Mutational analysis of an antibody Fv modelled against a LysR family regulator

The target is a LysR family transcriptional regulator from Gammaproteobacteria, possibly a single domain of it.

Target sequence: MDIHTLSVFIEVARSGSFSRAAENLYLTQPAVSKRIAALESELSAPLFNRIGRNISLTEAGEILLPKALQMIADADEMQRAVTVSQTISAASC

Starting Fv, numbered sequentially along each chain: VH: QVQLVQSGAEVKKPGASVKVSCKASGYTFTLYYIHWVRQAPGQGLEWMGYINPEIGKTEYNQKFKDRVTMTRDTSTSTVYMELSSLRSEDTAVYYCARSFLFILPFSYWGQGTLVTVSS VL: DVVMTQSPLSLPVTLGQPASISCRSSQSFPKYQEYFVDHWFQQRPGQSPRRLIYKASNRFSGVPDRFSGSGSGTDFTLKISRVEAEDVGVYYCSQDLSPPYTFGGGTKVEIK

All structures and binding changes described here are computational predictions, not laboratory measurements.

The first candidate carries VH E54S in CDR-H2, where the glutamate lies against Y26 in a target loop. Predicted affinity is essentially unchanged, and the starting design remains the reference. The shorter serine makes no lasting contact with the target, which suggests that the glutamate's contact is dispensable.

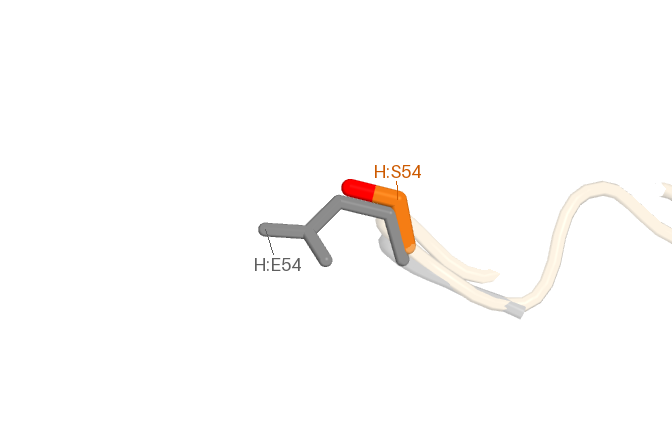
VH E54S, with the old binder overlaid on the new pose, the old side chain gray and the new one orange; target residues, blue in the close-ups, are too distant to appear here. These views use one predicted model apiece and draw its polar contacts as dashes; the text follows the consensus of the predictions, so the two can differ.

VL F36K replaces a CDR-L1 phenylalanine that rests on target I10, R14 and L65. This candidate underperforms in silico, and its pose cannot be assigned with confidence. A lysine is probably ill suited to two aliphatic neighbours and an arginine of like charge.

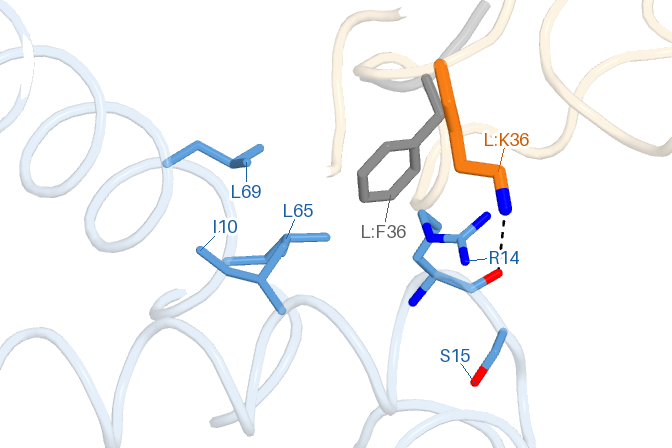
VL F36K with target I10, R14, S15, L65 and L69.

In CDR-H1, VH Y33L removes a tyrosine that packs against target N24 and hydrogen-bonds to it, including to its backbone. The predicted effect is neutral, and the reference stands. Leucine holds no stable contact, so these bonds appear to contribute little in this pose.

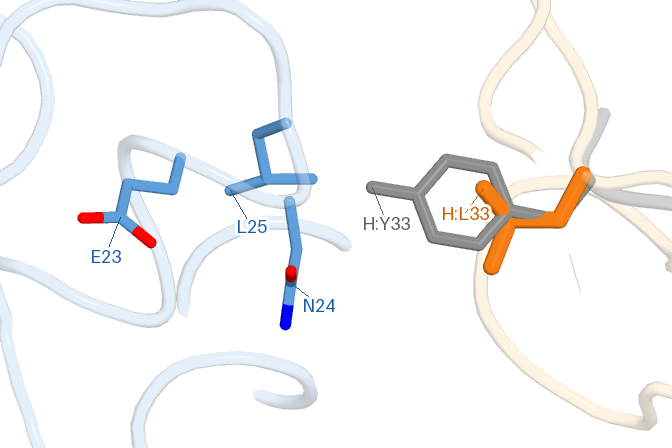
VH Y33L with target E23, N24 and L25.

VH I55N alters another CDR-H2 residue in contact with target Y26. By the score, the candidate is level with the reference, and it is not retained. Asparagine still meets Y26, suggesting that this contact does not require a hydrophobic side chain.

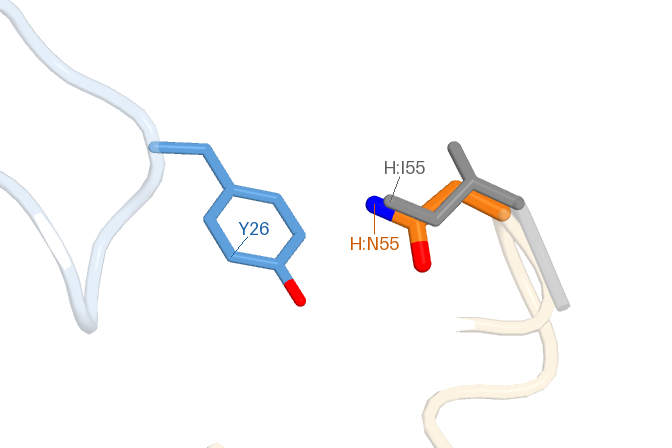
VH I55N with target Y26, the old binder overlaid on the new pose.

The mutation VH F102R falls in CDR-H3, where phenylalanine leans on target L25. Predicted affinity increases sharply, and this candidate becomes the reference. The arginine forms a salt bridge with target E11, packs against E11 and N24, and makes a backbone hydrogen bond with R14. The pose shifts: VH F100 reaches target I3 and VH R98 pairs with target D76, while VH Y33 loses its bond to the N24 backbone. Charge complementarity with E11 is the likely source of the gain, apparently outweighing the nearby positive charge of R14.

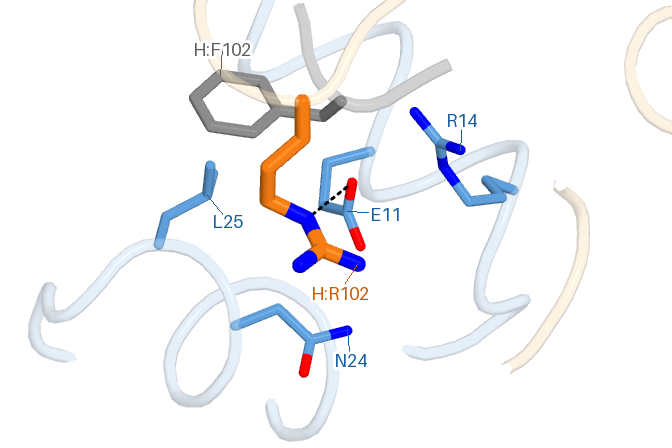
VH F102R with target E11, R14, N24 and L25.

VH Y33W enlarges a ring that now only grazes target N24 and Y26. The mutation is expected to reduce affinity greatly. Tryptophan scarcely reaches N24, and the salt bridge from VL R51 to target E77 disappears. With so little direct contact, the cost may be indirect, through the arrangement of neighbouring loops.

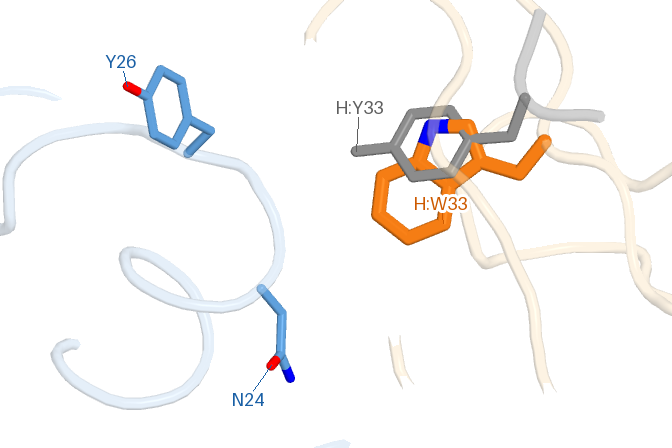
VH Y33W with target N24 and Y26.

VH K57V exchanges a CDR-H2 lysine that lies on target Y26 in the reference. No appreciable change in affinity is predicted, so the lysine stays. Valine keeps the contact, and neither length nor charge seems important here.

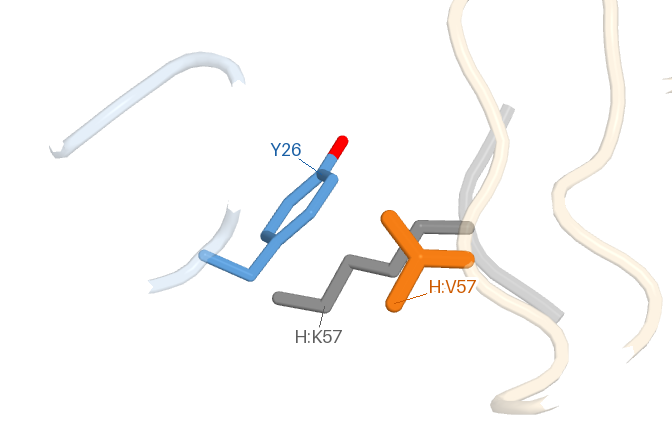
VH K57V with target Y26.

In CDR-L3, VL L97D replaces a leucine packed against target R14. The candidate is far inferior by the score. Although aspartate might seem a natural partner for arginine, it makes only marginal contact, and VL Y32 and Q33 lose their hold on target A13. This position probably serves to cover R14 with a nonpolar surface, while the adjacent VL D96 already supplies a negative charge.

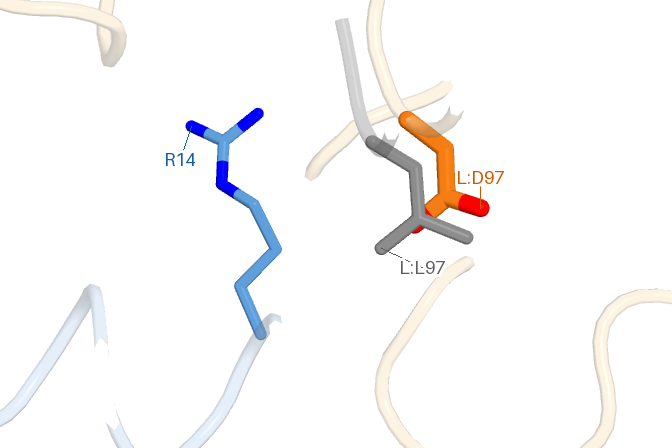
VL L97D with target R14.

The next candidate, VL Y32K, changes a CDR-L1 tyrosine seated among target A13, S56, L57 and L65. Its predicted effect is strongly negative. No reliable pose emerges, but a flexible, charged chain is plausibly a poor substitute for a ring on this largely nonpolar patch.

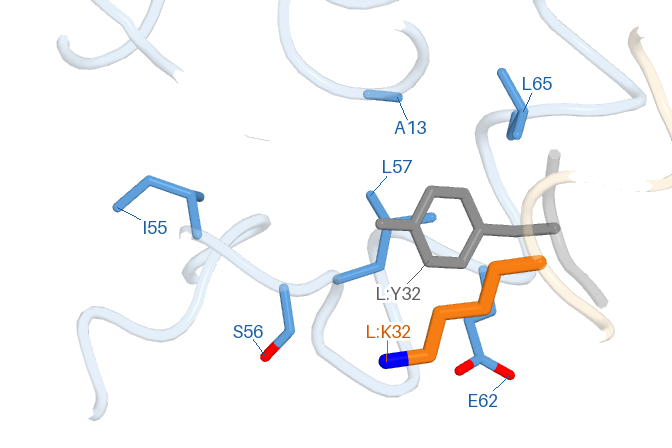
VL Y32K with target A13, I55, S56, L57, E62 and L65.

VL F60A truncates a CDR-L2 phenylalanine that covers A73 and E77 on a target helix. Predicted affinity decreases substantially. Alanine retains only a faint contact with E77, the neighbouring VL S61 no longer packs there, and VL Y54 and VH L104 leave target L69. The ring probably helps to position the binder along this helix.

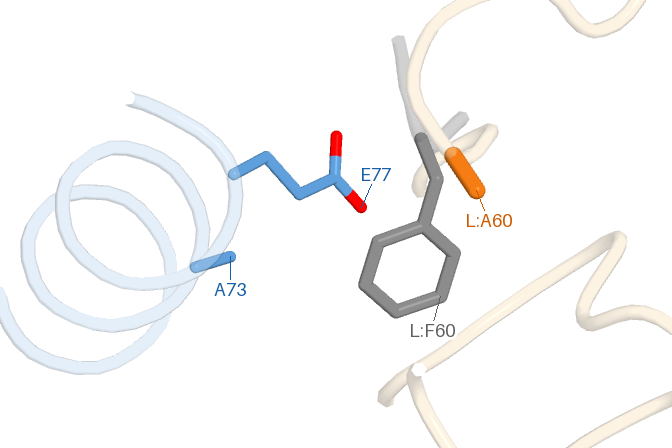
VL F60A with target A73 and E77.

Back in CDR-L1, VL Y35D replaces a tyrosine that spans target L65, P66 and L69. The candidate underperforms in silico by a wide margin. Aspartate reaches only L69, so the likely penalty is lost hydrophobic packing combined with a charge placed against a nonpolar surface.

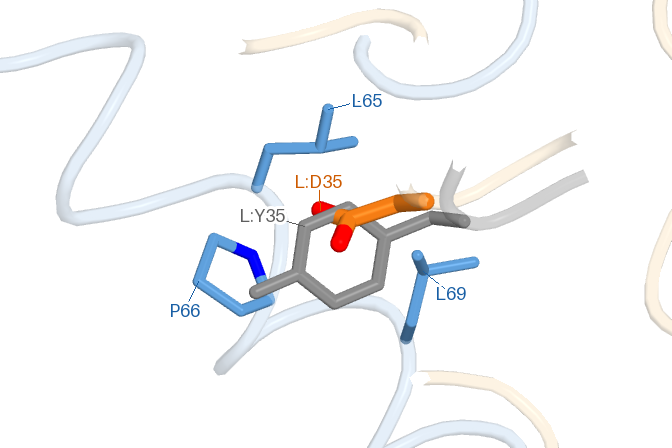
VL Y35D with target L65, P66 and L69.

VH Y33H puts a smaller ring in place of the tyrosine that brushes target N24 and Y26. A large loss of affinity is predicted. Histidine makes no persistent contact, and CDR-H3 loosens, with VH I103, L104 and S107 losing interactions with target I72, L69 and D76, respectively. Since tryptophan is also costly, the tyrosine may support CDR-H3 in the shifted pose; the tolerated leucine was assessed only before that shift.

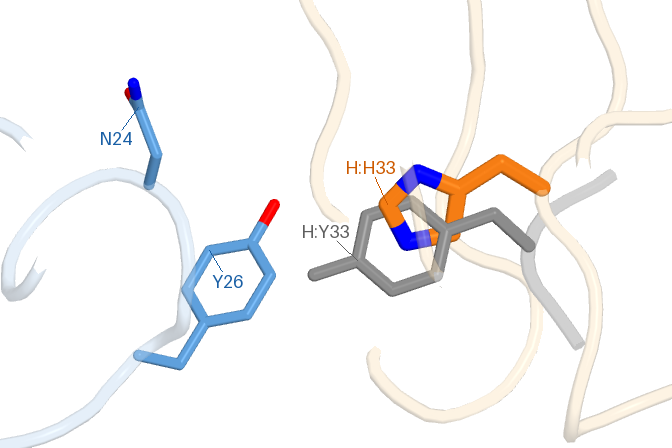
VH Y33H with target N24 and Y26.

VL Y32H makes the same exchange at the tyrosine contacting target A13, S56, L57 and L65. This candidate outperforms the reference in silico and replaces it, with VH F102R carried forward. Histidine keeps the packing on A13 and L57, gives up S56 and L65, and hydrogen-bonds to the A13 backbone, while VL Q33 loses its own bond there. A compact polar ring seems able to combine packing and hydrogen bonding in a way that lysine does not.

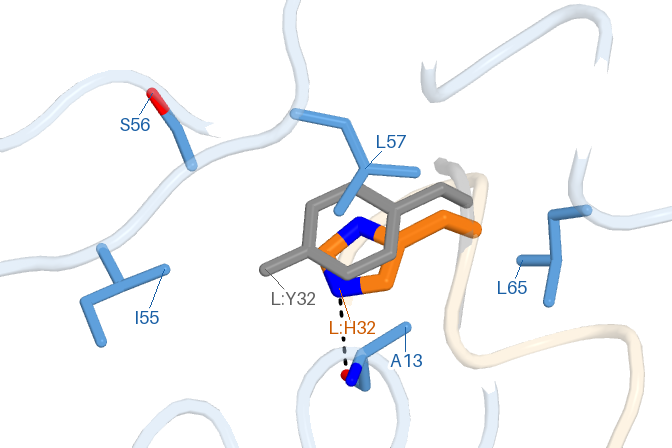
VL Y32H with target A13, I55, S56, L57 and L65.

VL F60D introduces an acid in place of the phenylalanine over target A73 and E77. The predicted effect is negative and large. Aspartate merely skims target R80, and the pose moves, breaking the hydrogen bond from VH R102 to target N24. As with alanine, loss of the ring is the probable cause, perhaps compounded by repulsion from E77.

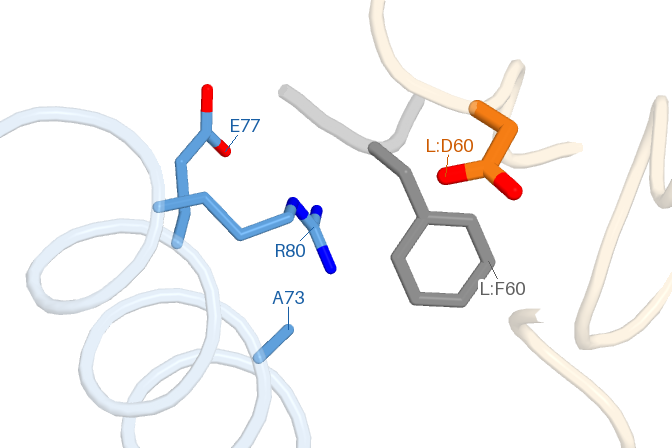
VL F60D with target A73, E77 and R80.

With VL L97T, the leucine on target R14 gives way to a small, uncharged polar residue. The candidate is inferior by the score, though the drop is less severe than that seen with aspartate. Threonine also makes little contact with R14, consistent with a need for leucine's reach and nonpolar surface.

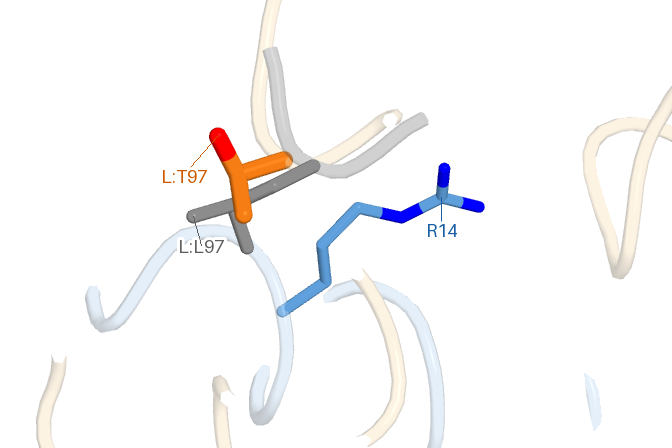
VL L97T with target R14.

VL E34Q neutralizes a CDR-L1 glutamate that has no stable contact with the target. It is expected to reduce affinity markedly. Glutamine makes no such contact either, yet VH R102 loses its hydrogen bond to target N24 and VH L104 leaves target L69. Local contacts do not account for this result.

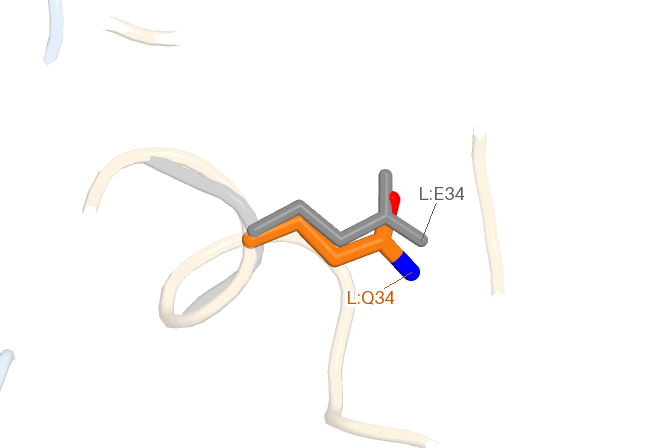
VL E34Q, with no target residue near enough to be shown.

Another glutamate without a lasting target contact, in CDR-H2, is replaced in VH E59Y. Predicted affinity decreases steeply. The tyrosine does not engage the target, while VH R98 and R102 lose hydrogen bonds to the target D76 backbone and N24, respectively. An indirect effect is possible, but the contacts leave the cause unresolved.

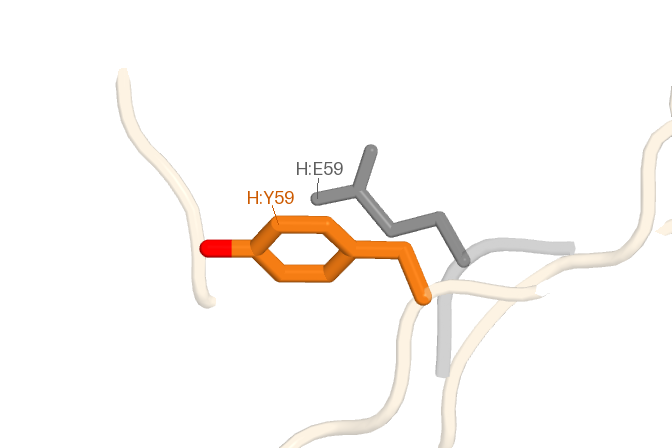
VH E59Y, with no target residue near enough to be shown.

VL N58T modifies a CDR-L2 asparagine at the fringe of target Q70. The candidate underperforms in silico and is not retained. Threonine is equally peripheral, and the losses occur elsewhere, including the salt bridge between VL R51 and target E77. The β-branched side chain may disturb the loop, although this is conjecture.

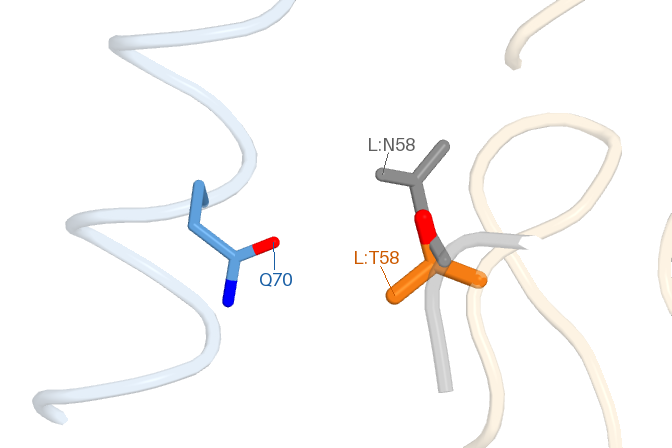
VL N58T with target Q70.

The best design overall combines VH F102R with VL Y32H. It is far superior to the starting Fv by the score, and its interface is predicted with moderate confidence.

Final Fv: VH: QVQLVQSGAEVKKPGASVKVSCKASGYTFTLYYIHWVRQAPGQGLEWMGYINPEIGKTEYNQKFKDRVTMTRDTSTSTVYMELSSLRSEDTAVYYCARSFLRILPFSYWGQGTLVTVSS VL: DVVMTQSPLSLPVTLGQPASISCRSSQSFPKHQEYFVDHWFQQRPGQSPRRLIYKASNRFSGVPDRFSGSGSGTDFTLKISRVEAEDVGVYYCSQDLSPPYTFGGGTKVEIK

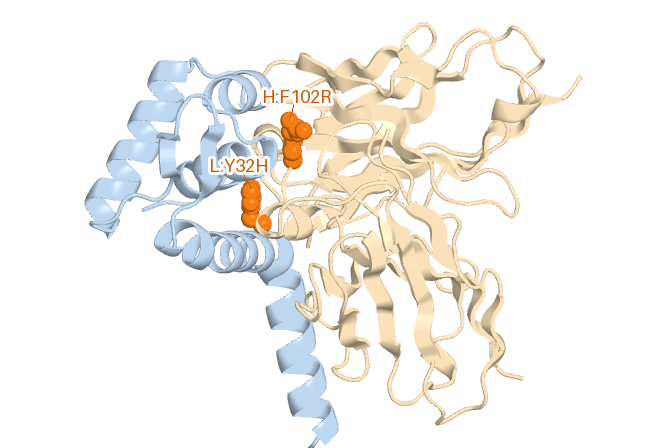
The final complex, with the target pale blue, the binder pale orange and the side chains that differ from the start as orange spheres.

Taken together, the predictions favor a binder that covers the nonpolar faces of the target's helices and meets the neighbouring charged and polar groups with specific partners. Arginine is preferred to phenylalanine at VH 102, where it pairs with target E11 and hydrogen-bonds to N24. Histidine is preferred at VL 32, where it packs on target A13 and L57 and bonds to the A13 backbone. Aromatic side chains are favored at VL 35, over target L65, P66 and L69; at VL 36, against I10 and R14; and at VL 60, over A73 and E77. Leucine at VL 97 suits target R14. The model also places VH F100, I103 and L104 on the helices and pairs VH R98, VL R51 and VL D96 with target D76, E77 and R14, although these binder positions were not varied.

The predictions disfavor lysine at VL 32 and 36, aspartate at VL 35, 60 and 97, and shortened side chains at VL 60 and 97. They also favor leaving VH Y33, VH E59, VL E34 and VL N58 intact despite their sparse contacts. By contrast, VH 54, 55 and 57, near target Y26, each accept the substitution examined with little predicted change in affinity.